# Substitutions in a nanobody modelled against an aldolase

The target was an aldolase, or possibly one domain of it, from unclassified Alphaproteobacteria.

Target sequence: MNGFTRRERAFEAKFLHDEELKFRINTKRNHLFGLWAAGLLGYKSEKAERYIAEVILADCQKTHEDDVLHKVLRDLKAAKIKISEHRIRKELGKCWEAACEMVMNDKEL

Starting nanobody, numbered sequentially along the chain: DVQLQESGGGLVQAGGSLRLSCAASGSNLSFVAQGWWRQAPGKEREFVARIIAKVYIHLADSVKGRFTISIDSAENTLALQMNRLKPEDTAVYYCFAEKFSRYWGQGTQVTVSS

Modelled complex:
């Protein structure tokens, strides 16, 4: 009944076989996720950008697939921000979907 | 609006060195990724090096141990130091920088003679 569009199927095939695409999507996801978390932490300007860099690096330097989630969870808890782990995981998923869409709409990869 | 300009290309003998630079101009120069790709005649564009969040470095296997990527954050200038160059390194080298969009330079020719 439901099927993928031609663009969506082509994107998924390319994603599985293209390490550059994987890096772009993951980096963009972590950029968006770090931006969201920086907002909750009240970080502005240079402090927000430094925090975003920390989130991106958490994924680059570790092999554990939840490293970004765990970093953000720890930071929000340390700052006494009241938010559930479930909500944080949901936001990470939204960031992944947004990252995929942004990369799919980029005219040059 | 961002513009990138490469410099430092040229002709060098095998075993020699070159240093490429990429200057960024415009507004909103807070990039999350910067790096280099290259394209030899008749071949597809090939990844060379990137630096993510000004700290995390990824090099293509073919250039590990020979190439070094760096950023001068005060000047917003990306550099690629290329040592022990081989004829197969001959290509047009393009810098890129990315935030939400990816920007490319015009390219600089590197030619390595045997």
């Amino acid at each position: 009944m439901n099927g993928f569009t031609r663009r969506e199927r082509a994107f998924e095939a390319k994603f599985l076989h293209d390490e550059e695409l994987k890096f772009r999507i993951n980096t963009k996801r972590n950029h968006l996720f770090g931006l969201w978390a920086a907002g909750l932490l009240g970080y502005k300007s240079e402090k927000a950008e430094r925090y975003i860099a920390e989130v991106i690096l958490a994924d680059c330097q570790k092999t554990h697939e939840d490293d970004v989630l765990h970093k953000v969870l720890r930071d929000l808890k340390a700052a006494k921000i009241k938010i559930s782990e479930h909500r944080i995981r949901k936001e990470l998923g939204k960031c992944w979907e947004a990252a995929c869409e942004m990369v799919m709409n980029d005219k040059e990869l | 609006d961002v513009q990138l300009q490469e410099s430092g290309g040229g002709l060098v003998q095998a075993g020699g060195s070159l240093r490429l630079s990429c200057a960024a101009s415009g507004s909103n120069l807070s990039f999350v990724a910067q790096g280099w790709w290259r394209q030899a005649p008749g071949k597809e564009r090939e990844f060379v090096a990137r630096i993510i969040a000004k700290v995390y470095i990824h090099l293509a296997d073919s250039v590990k141990g020979r190439f070094t990527i760096s950023i001068d954050s005060a000047e917003n200038t990306l550099a690629l130091q290329m040592n022990r160059l081989k004829p197969e390194d001959t290509a047009v080298y393009y810098c890129f920088a990315e935030k939400f969009s990816r920007y490319w330079g015009q390219g600089t020719q590197v030619t390595v003679s045997s």

All structures and effects on binding described here were computed, not measured.

## p.Ile52Asn + p.Ala53Trp + p.Val55Met

In the nanobody's CDR2, Ile52 rested against target Cys60, Ala53 against target Ala53 and Leu57, and Val55 against target Leu57. Relative to the starting design, the first reference, this mutant likely disfavored complex formation strongly. It could not be placed reliably on the target. Added polarity or bulk may have disturbed a close hydrophobic fit.

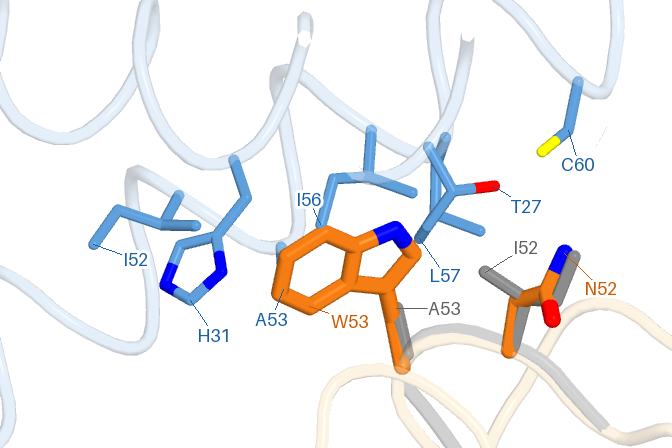
Substitutions p.Ile52Asn + p.Ala53Trp are overlaid on the reference pose near target Ile56, Leu57 and Cys60, with old side chains gray, new ones orange and target residues blue. The close-ups each come from a single predicted structure, whose polar contacts are dashed; the text counts only contacts that most of the models share.

## p.Glu98Asn + p.Arg102Leu

In CDR3, Glu98 formed salt bridges with target Arg24 and Lys28, while Arg102 paired with target Glu20 and lay against target Arg24. The computed outcome was strongly negative for binding. No dependable arrangement emerged, plausibly because neutral side chains could not replace the ion pairs.

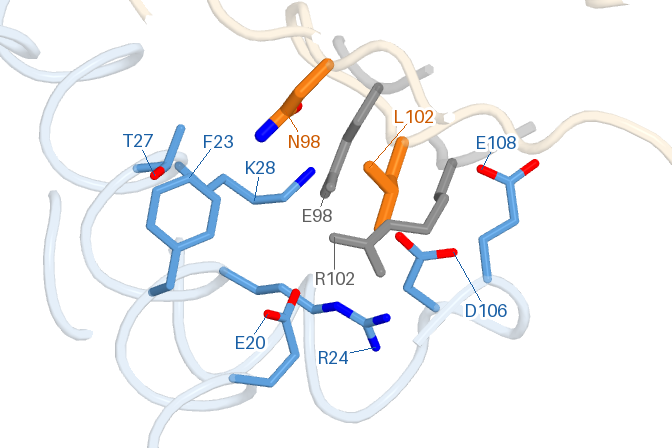
Substitutions p.Glu98Asn + p.Arg102Leu are shown with target Glu20, Arg24 and Lys28.

## p.Ile52Tyr + p.Ala53Ile + p.Phe100Trp

Binder Ile52 and Ala53 met the target around Cys60 and Leu57. Phe100, in CDR3, contacted target His31 and made a backbone hydrogen bond with target Lys28. In this mutant, interaction was predicted to be heavily disfavored, and the pose was uncertain. Each side chain had grown, so crowding was possible, but its source could not be identified.

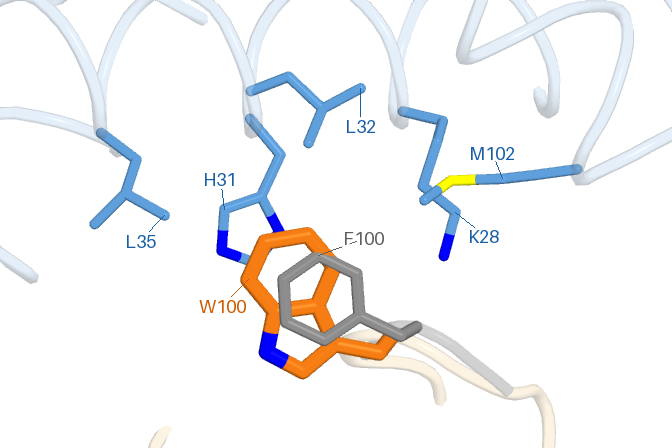
Substitution p.Phe100Trp is shown with target His31, Leu32, Leu35 and Met102.

## p.Lys99Arg + p.Ser101Arg

In CDR3, Lys99 only grazed target Lys28, His31 and Glu49, and Ser101 had no lasting contact. The pair likely favored complex formation by a large margin, and the mutant became the reference. Arg99 formed a salt bridge with target Glu49 and a backbone hydrogen bond with target Lys28, while Arg101 brushed target Lys28 and Asp106. Arginine's broad guanidinium group may have reached the acid more readily than lysine's amine, although neither substitution was tested alone.

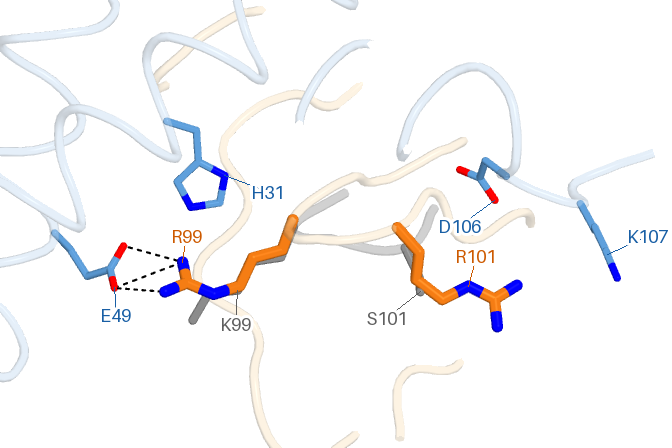
Substitutions p.Lys99Arg + p.Ser101Arg are shown with target His31, Glu49 and Asp106.

## p.Ser30Tyr + p.Glu98Gln + p.Arg102Gln

Ser30, in CDR1, touched target Glu49. Binder Glu98 paired with target Arg24 and Lys28, and Arg102 lay along target Arg24, with a backbone hydrogen bond to target Asp106. Computed against the reference, the outcome was sharply negative for binding. The nanobody adopted a different pose, with Tyr30 beside target Glu20, Phe23, Arg24 and Thr27 and both glutamines largely disengaged. Removing the charges may have released CDR3.

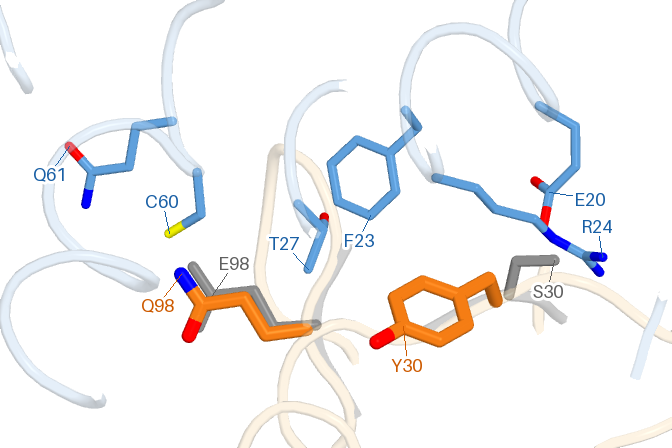
Substitutions p.Ser30Tyr + p.Glu98Gln are shown near target Phe23, Arg24 and Cys60, with the old binder overlaid on the new pose.

## p.Ala33Val + p.Gln34Glu + p.Phe100Trp

Ala33 and Gln34, in CDR1, made no persistent target contact, whereas Phe100 lay against target His31, Leu35 and Met102. Interaction was predicted to be favored in this mutant, which became the reference. Val33 reached target Phe23, and Trp100 added target Leu32 to its neighbors. Glu34 remained disengaged, and Ser30 lost its contact with target Glu49.

Fuller hydrophobic contact probably helped, though the credit could not be divided. Since Trp100 was accommodated here, its earlier companions in CDR2 became the likelier cause of that mutant's decline.

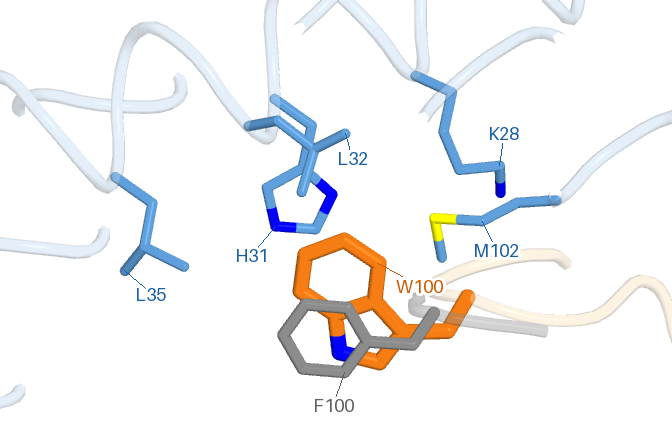
Substitution p.Phe100Trp is shown among target Lys28, His31, Leu32, Leu35 and Met102.

## p.Arg99Asn + p.Arg102Tyr

Binder Arg99 and Arg102 formed salt bridges with target Glu49 and Glu20, respectively. Replacing them likely disfavored complex formation strongly, and the reference stood. Both positions still made backbone hydrogen bonds, but their salt bridges vanished, as did the one between binder Glu98 and target Arg24. Hydrogen bonding apparently could not make up for charge pairing.

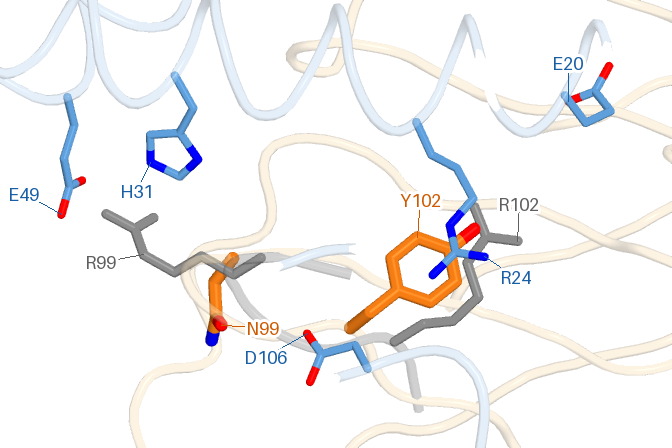
Substitutions p.Arg99Asn + p.Arg102Tyr are shown with target Glu20, Arg24, Glu49 and Asp106.

## p.Tyr56Phe + p.Arg99Gln

Tyr56, in CDR2, touched target Cys60 and hydrogen-bonded to its backbone, while Arg99 engaged target Lys28, His31 and Glu49. The computed outcome was negative for binding. Phe56, lacking the hydroxyl, kept the contact without the hydrogen bond, and Gln99 retained only the backbone bond to target Lys28. Either loss could have contributed.

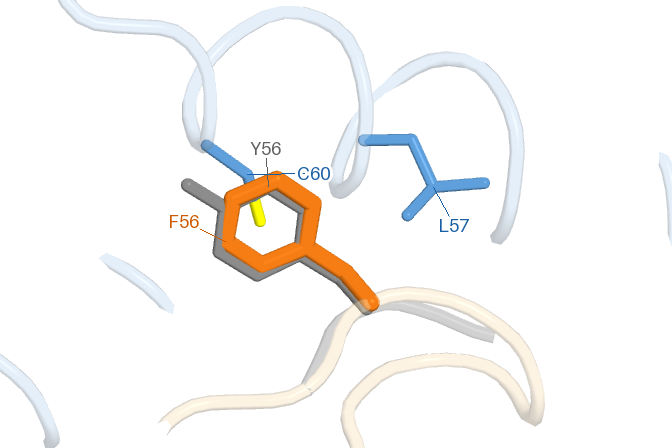
Substitution p.Tyr56Phe is shown beside target Leu57 and Cys60.

## p.Ile52Met + p.Glu98Gln

Binder Ile52 sat against target Phe23 and Cys60, and Glu98 bridged target Arg24 and Lys28. Interaction was predicted to be strongly disfavored, with no trustworthy placement of the mutant. Both substitutions looked conservative, yet methionine lacks isoleucine's branching and glutamine lacks glutamate's charge, and either difference may have mattered.

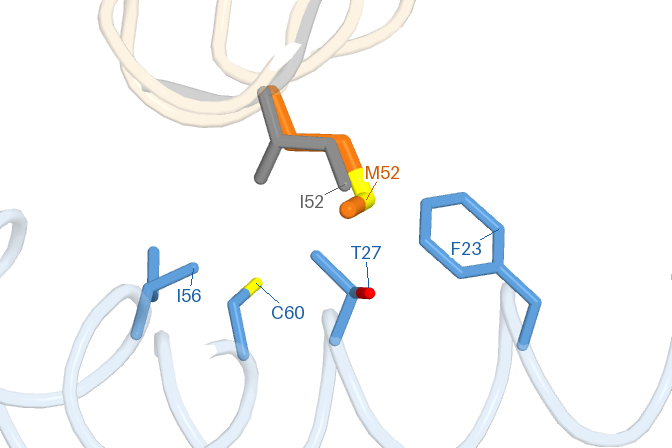
Substitution p.Ile52Met is overlaid on the reference pose near target Phe23 and Cys60.

## p.Tyr56Arg + p.Trp100Phe + p.Arg102Tyr

Binder Tyr56 engaged target Cys60, Trp100 occupied the patch around target Leu35, and Arg102 paired with target Glu20. The mutant likely disfavored complex formation considerably. Arg56 and Phe100 preserved their predecessors' contacts, but Tyr102 lost the salt bridge and the backbone bond to target Asp106. Binder Glu98 also lost its pairing with target Arg24, and Arg99 its bond to target Lys28. This pattern pointed to position 102 without isolating it.

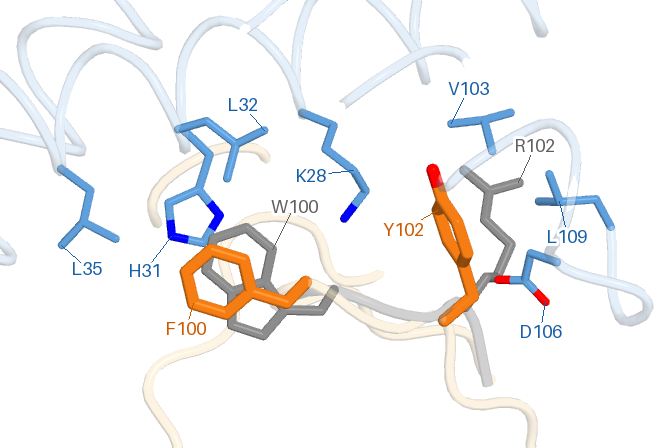
Substitutions p.Trp100Phe + p.Arg102Tyr are shown with target His31, Leu35 and Asp106.

## p.Val32Tyr + p.Val33Thr + p.Tyr56Phe

In CDR1, Val32 touched target His31 and Ile56, and Val33 touched target Phe23. Binder Tyr56 was hydrogen-bonded to target Cys60. Against the reference, the computed effect on binding was negative. Tyr32 additionally reached target Ile52 and Ala53 and hydrogen-bonded to target Glu49, while Thr33 kept its contact. However, Phe56 lost its hydrogen bond, as did the Arg102 backbone with target Asp106. These losses, or threonine's polarity beside an aromatic ring, may have outweighed the gains.

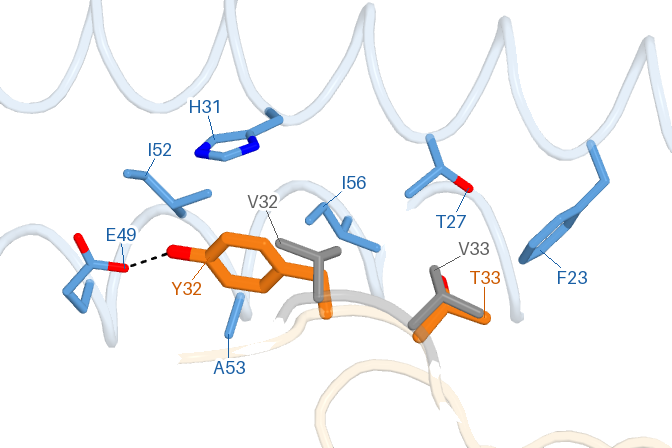
Substitutions p.Val32Tyr + p.Val33Thr are shown with target Phe23, His31, Glu49 and Ile56.

## p.Ile52Phe + p.Glu98Tyr + p.Arg101Asn

Binder Ile52 contacted target Phe23 and Cys60, Glu98 paired with target Arg24 and Lys28, and Arg101 now formed a salt bridge with target Asp106. Interaction was predicted to be greatly disfavored, and the mutant's position on the target was unresolved. Added bulk combined with lost charges was a plausible cause.

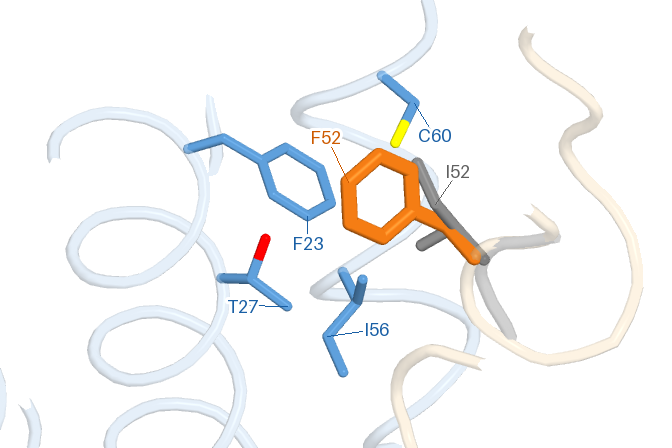
Substitution p.Ile52Phe is overlaid on the reference pose near target Phe23, Thr27, Ile56 and Cys60.

## p.Val32Glu + p.Glu98Asp + p.Arg102Gly

Binder Val32 lay against target His31 and Ile56, while Glu98 and Arg102 paired with the charges on the target's Glu20–Lys28 helical stretch. The mutant likely disfavored complex formation strongly. Asp98 kept its salt bridges, and Glu32 paired with target Lys28 but left target Ile56. Gly102 retained only its backbone bond. Binder Arg99 and Trp100 lost their backbone bonds to target Lys28, suggesting that a shorter acid, a competing charge or a flexible glycine had shifted CDR3.

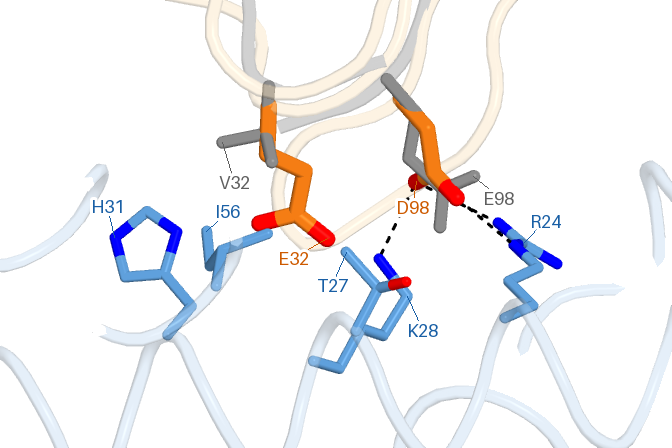
Substitutions p.Val32Glu + p.Glu98Asp are shown with target Arg24, Lys28, His31 and Ile56.

## p.Val32Phe + p.Ile52Val

Binder Val32 touched target His31 and Ile56, and binder Ile52 touched target Phe23 and Cys60. The computed outcome was essentially flat for binding, so the reference was kept. Phe32 extended to target Ile52 and Ala53, Val52 preserved its contacts, and binder Arg99 slipped away from target His31. Position 32 apparently had room for a ring, while valine retained the branched, nonpolar character of isoleucine.

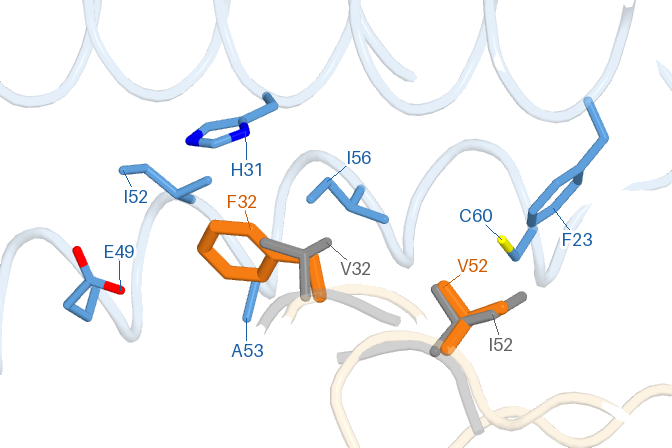
Substitutions p.Val32Phe + p.Ile52Val are shown with target Phe23, His31, Ile56 and Cys60.

## p.Glu98Arg + p.Arg99Gly + p.Arg102Glu

Binder Glu98 paired with target Arg24 and Lys28, Arg99 with target Glu49, and Arg102 with target Glu20. Interaction was predicted to be heavily disfavored in this mutant. Arg98 faced like charges, Gly99 scarcely reached target His31, and Glu102 paired with target Arg24 instead. Repulsion and lost anchoring probably exceeded the value of that new bridge.

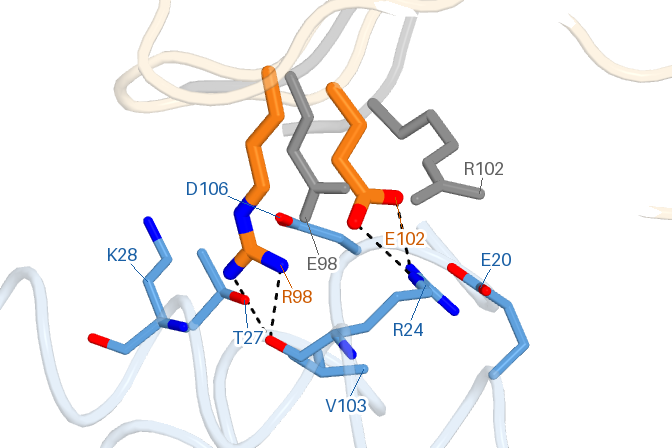
Substitutions p.Glu98Arg + p.Arg102Glu are shown with target Glu20, Arg24, Lys28 and Asp106.

## p.Ser30His + p.Ile52His + p.Tyr56Trp

Binder Ser30 skimmed target Glu49, Ile52 met target Phe23 and Cys60, and Tyr56 bonded to the backbone of target Cys60. The mutant likely disfavored complex formation by a wide margin. His30 and His52 gained hydrogen bonds to target Glu46 and Thr27, respectively, but positions 33 and 52 lost contact with target Phe23, and Trp56 lacked the hydrogen bond. The new polar contacts seemed poor compensation for the disturbed hydrophobic fit.

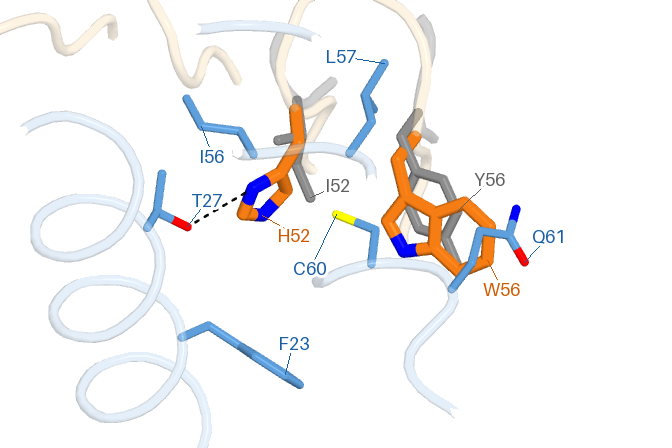
Substitutions p.Ile52His + p.Tyr56Trp are shown with target Phe23, Thr27, Cys60 and Gln61.

## The final design and the target's preferences

The best design carried p.Ala33Val + p.Gln34Glu + p.Lys99Arg + p.Trp100 in place of Phe100 + p.Ser101Arg. It was predicted to bind far better than the starting nanobody, through a confidently modelled interface.

Final sequence: DVQLQESGGGLVQAGGSLRLSCAASGSNLSFVVEGWWRQAPGKEREFVARIIAKVYIHLADSVKGRFTISIDSAENTLALQMNRLKPEDTAVYYCFAERWRRYWGQGTQVTVSS

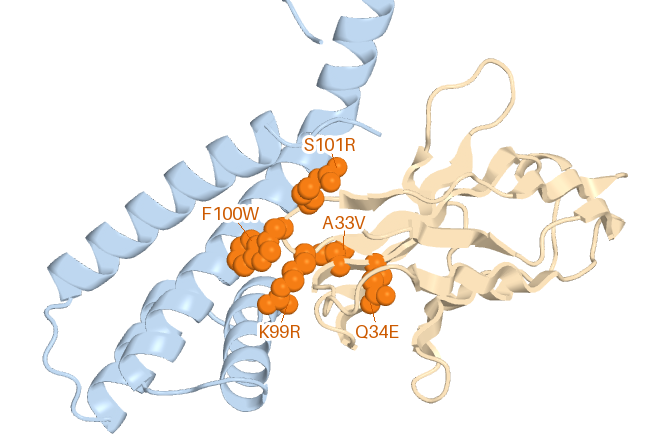
The final complex is shown with the target pale blue, the binder pale orange and the side chains that differ from the start as orange spheres.

Because substitutions were always combined, preferences at single positions remained inferences. In CDR3, the predictions favored complementary charges: Glu98 facing target Arg24 and Lys28, and arginines at 99, 101 and 102 facing target Glu49, Asp106 and Glu20, respectively. They also favored a large aromatic residue at 100, against target His31, Leu32, Leu35 and Met102.

Elsewhere, the predictions favored nonpolar binder residues: valine or phenylalanine at 32 against target Ile56, valine at 33 and isoleucine or valine at 52 against target Phe23, and the small Ala53 and Val55 against target Leu57. Binder Tyr56 supplied a hydrogen bond to target Cys60, while Trp37 and Arg50, never varied, engaged target Glu20.

The changes to avoid were neutralizing or reversing the CDR3 charges, placing polar, unbranched or aromatic side chains at 52, enlarging 53 and replacing Tyr56. Every mutant containing one of these was predicted to bind worse, even when it gained new contacts.